Client: My target is the mRNA interferase YafQ from Myroides: MYQLQLTSQFKKDFKKIKNNKKRLKKVLDLIDLLIEGGVGNVPIEMRPHKLIGNWNGRLECHLESDYLIIWFEEKNPNIIRLEHVGSHSELFEWFC

My starting nanobody is: EVQLVESGGGLVQAGGSLRLSCVASGITVSDSFLAWYRQPPGNERDWVATIIVRHTLYADSVKGRFTVSRDNAKNTLYLQMNSLEPEDTATYYCWDEFNEIWGQGTLVTVSS

In silico complex, binder last:
Amino acid sequence: MYQLQLTSQFKKDFKKIKNNKKRLKKVLDLIDLLIEGGVGNVPIEMRPHKLIGNWNGRLECHLESDYLIIWFEEKNPNIIRLEHVGSHSELFEWFC
Amino acid sequence: EVQLVESGGGLVQAGGSLRLSCVASGITVSDSFLAWYRQPPGNERDWVATIIVRHTLYADSVKGRFTVSRDNAKNTLYLQMNSLEPEDTATYYCWDEFNEIWGQGTLVTVSS
């Protein structure tokens, strides 16, 4: 079982969707899975995977086809740190 | 507007029990990331317990003695405190992690 941390950036991202009940439920359900067993508990259809480059060490999965959540997993102690949630363009700032 | 209102604090002897309540408005407790914190006299606020969806997490100092639960019909978060010790004396706060809102707090005093 993992401890949970939220970054300031994740909280800012989350405020954009707190009134969207469909997305809110998807985020809360994923948090439950991550607390229980980390990335290994994420269903294959959500395409959990490691990021590379500037995001090296982070994990990602898809809540929707263009709606992503990004987190980091630590061991000893077991910590899930939620870092981002949003569309691909929102998170990666393609033209900035 | 989001509000959290704690109640149920008081004076209790060591070994006793208390149940604290946190009544929420402006949010739904079942769809929220809620926690209990406590602030001992003259000290910083310490994390006590967290409830999110179906998971409950506890600080080591309270594990096995405290239980968090919620009543969705009353939109209320509870903290059941058993086997209370003088070190549990503090003002107890309800916290909404996503909205970053504190309740006003309720004082628990545990006498030896």

What does the site look like?

Consultant: Every structure and binding effect here is computed rather than measured. Numbering is sequential along each chain, not by an antibody scheme.

The target offers a hydrophobic patch bordered by charges. The nanobody's Phe33, in CDR1, rests on target strand residues Leu4 and Leu6. In CDR2, Ile52 through His55 meet the target's helical Leu28, Ile31, Asp32 and Ile35. In CDR3, Phe98 touches target Leu6, Phe14 and Leu28, while Glu97 and Glu100 form salt bridges with target Lys11.

Client: What happens with leucine in place of the nanobody's Glu97?

Consultant: Predicted binding is about the same, so Glu97 stays. Leucine gives up the salt bridge to target Lys11 and the contact with Leu6. New packing by the binder's Phe33 and Phe98 may compensate.

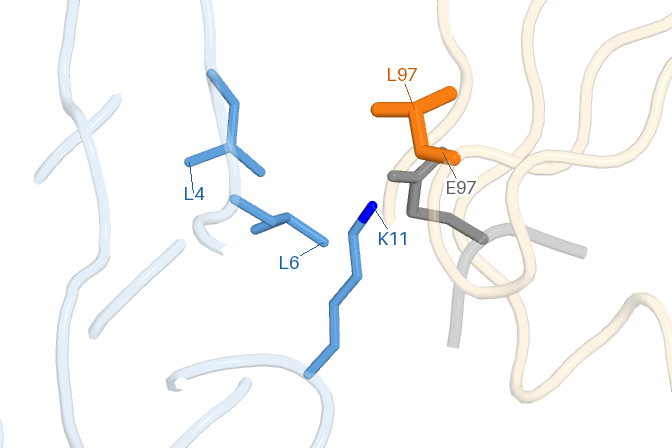
Leucine (orange) in place of Glu97 (gray), with target Leu4, Leu6 and Lys11 in blue. Throughout, dashed lines are the polar contacts of just the one model drawn; the discussion ignores those that don't recur across predictions.

Client: And isoleucine in place of Val53?

Consultant: Predicted binding hardly moves, and valine stays. Both touch target Leu28, but isoleucine loses Asp32, so its extra carbon appears to add nothing useful.

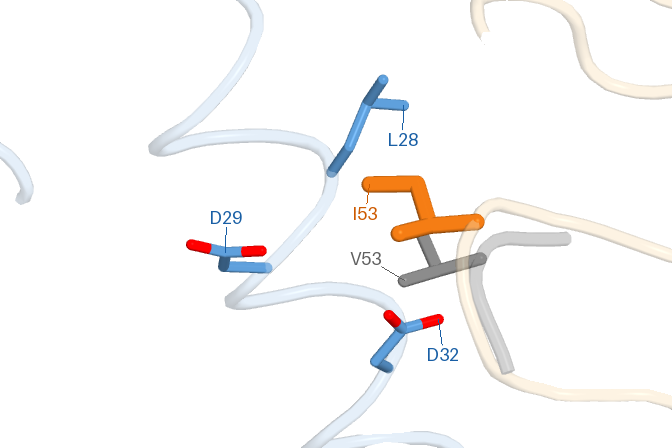
Isoleucine in place of Val53, beside target Leu28, Asp29 and Asp32.

Client: What about isoleucine in place of Leu57, with lysine in place of Glu100?

Consultant: This variant is predicted to bind more weakly and is dropped. Leu57, in CDR2, only grazes target Met1 and Tyr2, whereas Glu100 pairs with Lys11. Repulsion between lysines is plausible, but the variant has no reliable pose, and the mutations cannot be judged separately.

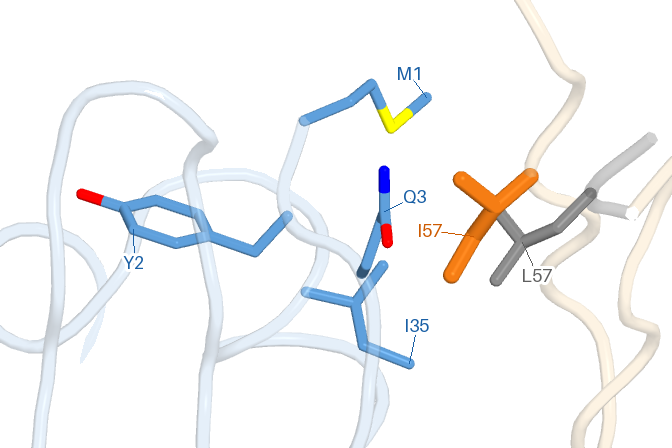
Isoleucine in place of Leu57, near target Met1, Tyr2 and Ile35.

Client: Tyrosine in place of Phe33?

Consultant: That is predicted to strengthen binding, giving the best design so far. The ring still lies against target Leu4 and Leu6, and the binder's His55 gains contact with target Glu36. The hydroxyl adds hydrogen-bonding capacity, though no partner is evident in this model.

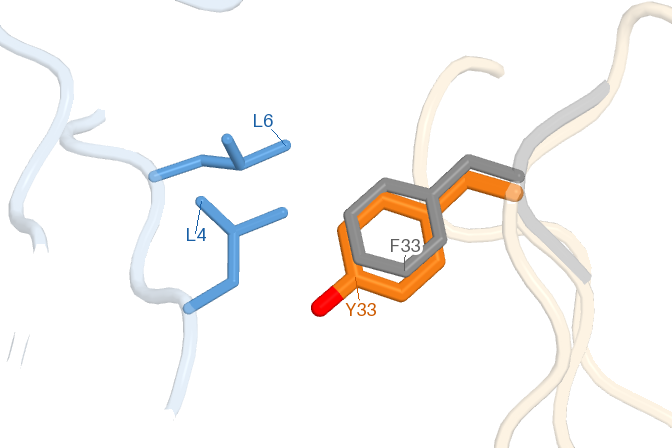
Tyrosine in place of Phe33, with target Leu4 and Leu6.

Client: Asparagine in place of Asp31, in CDR1?

Consultant: Predicted binding weakens, so aspartate stays. Aspartate touches target Leu24 and Leu28, asparagine only Leu28. Since their shapes are similar, the lost negative charge may matter on this lysine-rich stretch of the target.

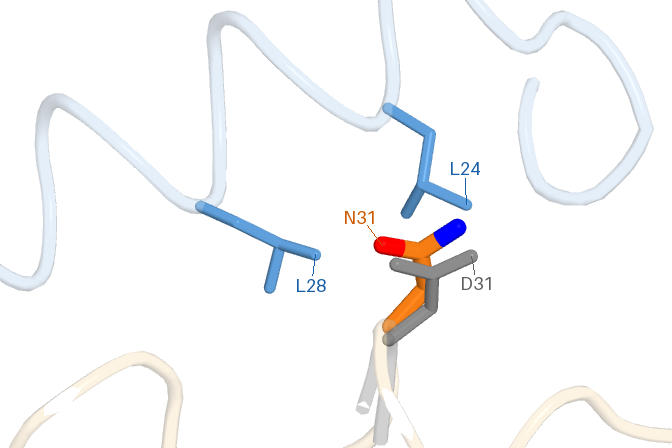
Asparagine in place of Asp31, beside target Leu24 and Leu28.

Client: Methionine in place of Ile52, plus lysine in place of Phe98?

Consultant: The pair is predicted to weaken binding greatly and is discarded. Ile52 covers target Ile31, and Phe98 covers Leu6, Phe14 and Leu28. The variant cannot be placed with confidence. Burying a charge in that patch is probably costly, although methionine could contribute.

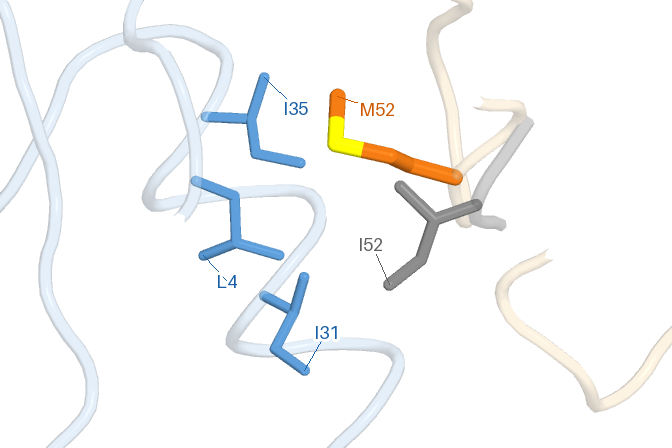
Methionine in place of Ile52, laid onto the earlier design's pose, with target Leu4, Ile31 and Ile35.

Client: Phenylalanine in place of Tyr33, and serine in place of Asn99?

Consultant: This is predicted to bind more weakly, so neither is kept. Phenylalanine still meets target Leu4 and Leu6, while serine loses asparagine's faint touch on target Lys18. Undoing the earlier tyrosine gain could account for the decline.

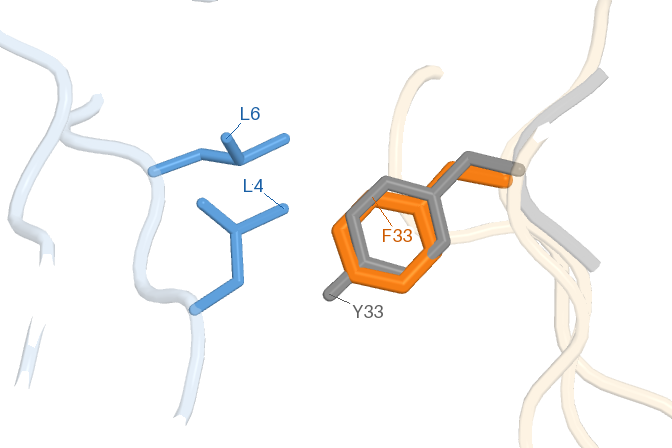
Phenylalanine in place of Tyr33, with target Leu4 and Leu6.

Client: How does tyrosine in place of Asp31 fare?

Consultant: It is predicted to weaken binding and is set aside. The ring keeps target Leu28 and trades Leu24 for Lys25. Like asparagine, it removes the charge, which may be the shared cause.

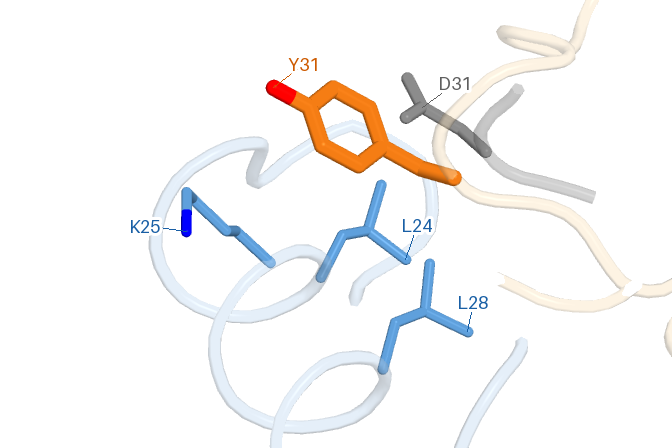
Tyrosine in place of Asp31, near target Leu24, Lys25 and Leu28.

Client: Methionine in place of His55, with aspartate in place of Glu100?

Consultant: Much weaker binding is predicted, and both are dropped. His55 hydrogen-bonds to target Asp32 and touches Met1, Ile35 and Glu36. Methionine cannot donate that bond, and the shorter aspartate might reach target Lys11 less easily. Without a trustworthy pose, both explanations are tentative.

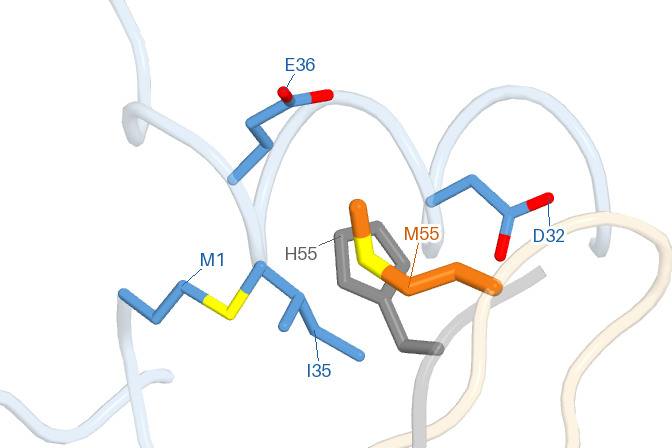
Methionine in place of His55, among target Met1, Asp32, Ile35 and Glu36.

Client: Serine in place of Val53, and threonine in place of Asn99?

Consultant: This variant is predicted to bind more tightly, and both mutations carry forward. Where valine leans on target Leu28 and Asp32, serine hydrogen-bonds to Asp32, a natural partner for a hydroxyl. Threonine makes no lasting contact. The binder's Asp31 also gains a salt bridge to target Lys21, and its Arg54 settles against target Asp32. Neither mutation can be credited alone.

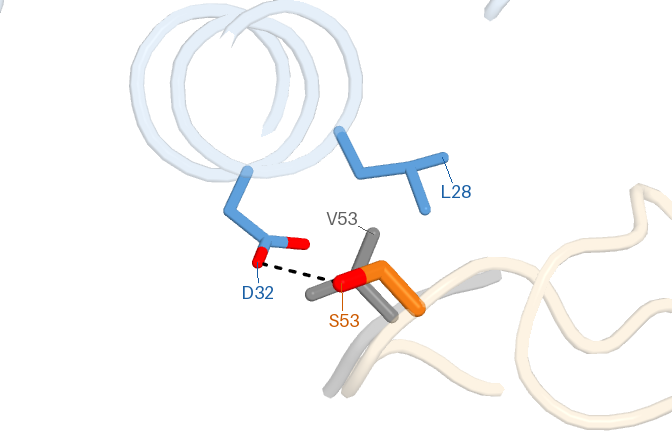
Serine in place of Val53, beside target Leu28 and Asp32.

Client: Phenylalanine in place of Tyr33, together with leucine in place of Glu97?

Consultant: Predicted binding falls far below that of the best design so far, which stands. In that design, Tyr33 hydrogen-bonds to the backbone of target Leu4, and Glu97 pairs with target Lys11. Both links vanish, as does a salt bridge from the binder's Arg54 to target Glu36. New hydrophobic contacts apparently cannot make up the loss. Leucine alone is neutral in the starting design, so context may matter.

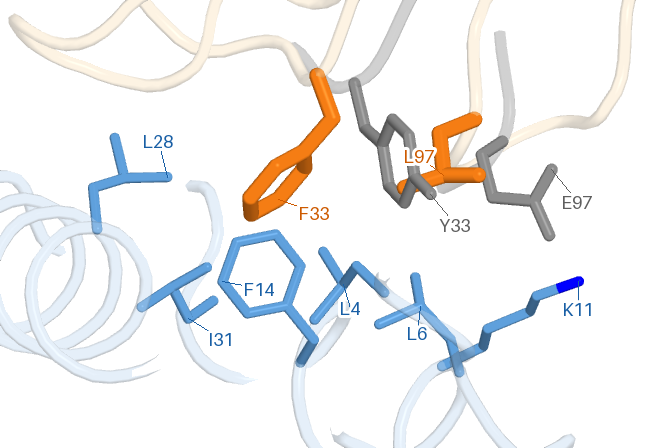
Phenylalanine in place of Tyr33 and leucine in place of Glu97, with target Leu4, Leu6, Lys11, Leu28 and Ile31.

Client: Glutamate in place of Asp31?

Consultant: No real change in binding is predicted, so aspartate remains. Glutamate keeps the salt bridge to target Lys21 and the Leu24 contact, adding Leu28. That fits charge mattering more than length.

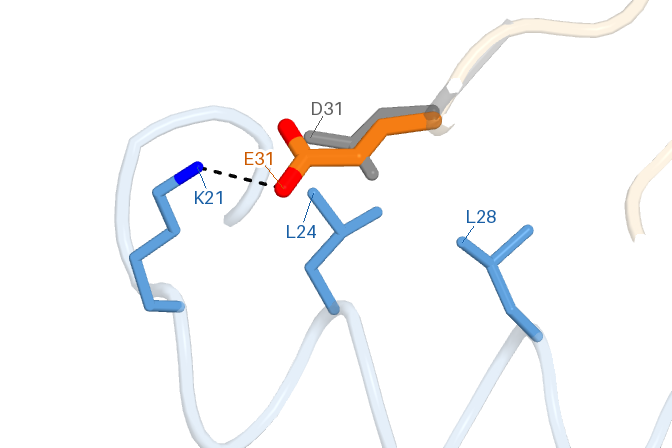
Glutamate in place of Asp31, with target Lys21, Leu24 and Leu28.

Client: Isoleucine in place of Tyr33?

Consultant: The mutation is predicted to weaken binding, and tyrosine stays. Isoleucine loses both the packing and the hydrogen bond at target Leu4, and only brushes Leu6. It seems too short to substitute for the ring.

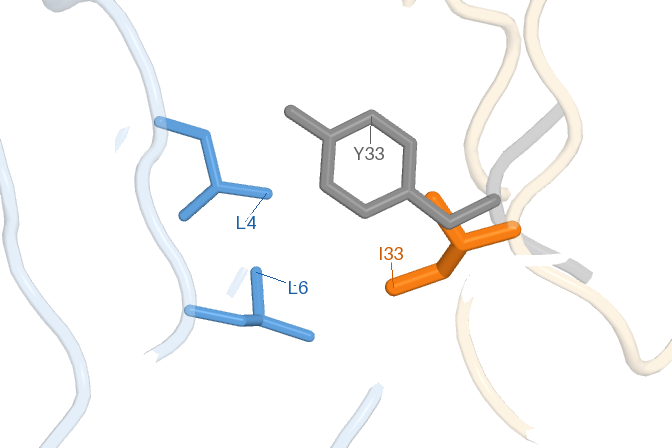
Isoleucine in place of Tyr33, near target Leu4 and Leu6.

Client: Aspartate in place of Glu97, with isoleucine in place of Phe98?

Consultant: Together they are predicted to strengthen binding, and both are kept. Aspartate retains the salt bridge to target Lys11 and adds a hydrogen bond to it involving the backbone. Isoleucine keeps target Phe14 and exchanges Leu6 for Lys15. The smaller pair may seat CDR3 better against the helix, though their separate shares are unknown.

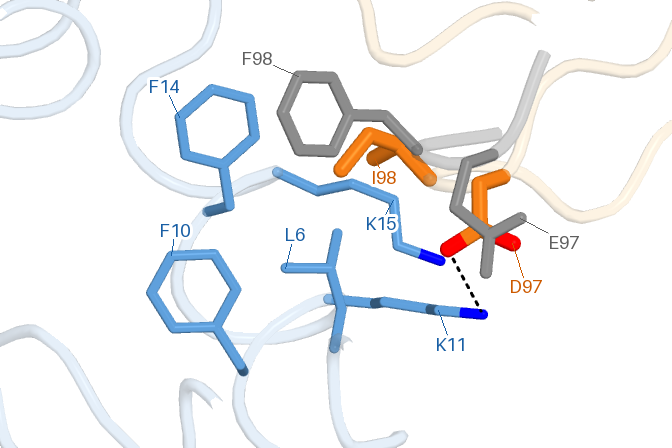
Aspartate in place of Glu97 and isoleucine in place of Phe98, with target Leu6, Lys11, Phe14 and Lys15.

Client: On this background, what about glutamate in place of Asp31?

Consultant: Predicted binding is again level, and Asp31 stays. Glutamate shifts from target Leu24 to Leu28 but preserves the salt bridge to Lys21, which again points to charge.

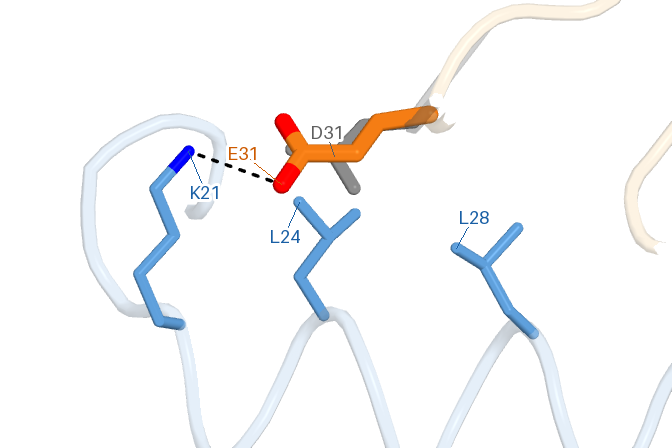
Glutamate in place of Asp31, beside target Lys21, Leu24 and Leu28.

Client: Asparagine in place of His55?

Consultant: That variant is predicted to bind more weakly, so histidine remains. Asparagine still hydrogen-bonds to target Asp32 and Glu36 and touches Ile35, but no longer packs against the two acids. The ring's broader surface probably counts too.

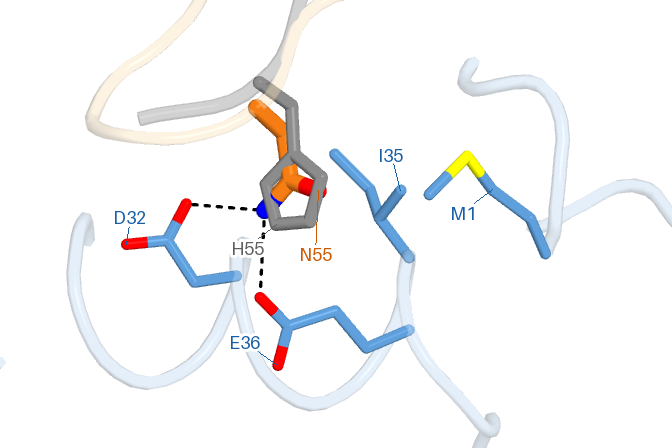
Asparagine in place of His55, among target Met1, Asp32, Ile35 and Glu36.

Client: Phenylalanine in place of Leu57?

Consultant: Tighter binding is predicted, and the mutation is kept. Leucine scarcely reaches target Met1, whereas phenylalanine rests on Ile35. The larger ring appears to cover hydrophobic surface that leucine misses.

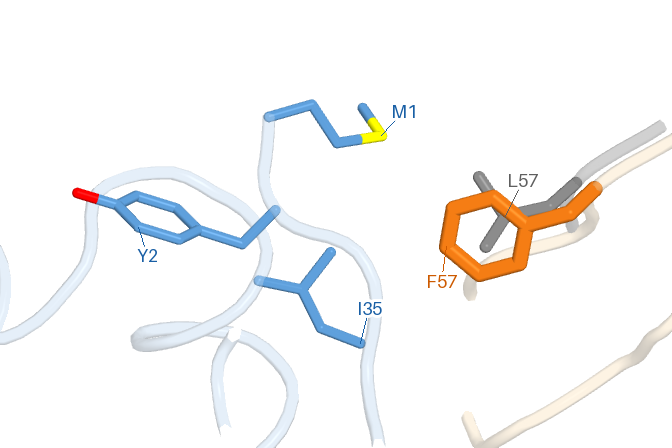
Phenylalanine in place of Leu57, near target Met1, Tyr2 and Ile35.

Client: Which design is best overall?

Consultant: It is this one: EVQLVESGGGLVQAGGSLRLSCVASGITVSDSYLAWYRQPPGNERDWVATIISRHTFYADSVKGRFTVSRDNAKNTLYLQMNSLEPEDTATYYCWDDITEIWGQGTLVTVSS

It carries Tyr33, Ser53, Phe57, Asp97, Ile98 and Thr99. Its interface is modelled with confidence, and it is predicted to bind far more tightly than the starting nanobody.

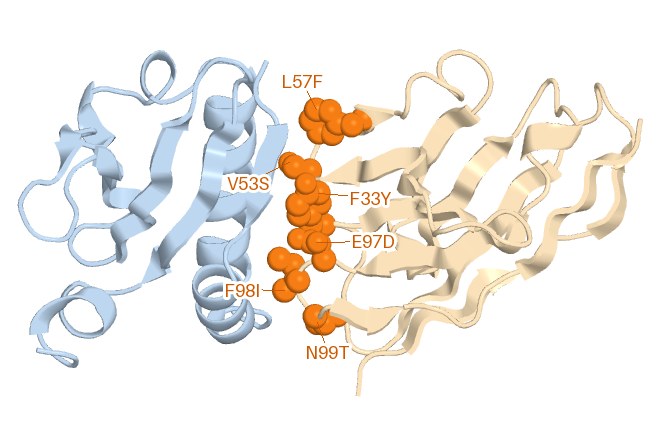
The final complex, with the target pale blue, the binder pale orange and side chains that differ from the start as orange spheres.

Client: So what does this target want from a binder?

Consultant: The predictions favor hydrophobic cover with polar anchors around it. Tyrosine at binder position 33 supplies both, lying on target Leu4 and Leu6 and bonding to the backbone. Ile52, Phe57 and Ile98 cover target Leu4, Ile35 and Phe14, respectively.

The target's Asp32 and Glu36 suit hydrogen-bond donors and positive charge, provided by the binder's Ser53, Arg54 and His55. Target Lys11 suits acids at binder positions 97 and 100, and either acid serves at 31, near target Lys21.

The predictions argue against uncharged residues at 31 and against replacing Tyr33 or His55. They also disfavor lysine at 98 or 100, although that evidence comes only from paired mutations.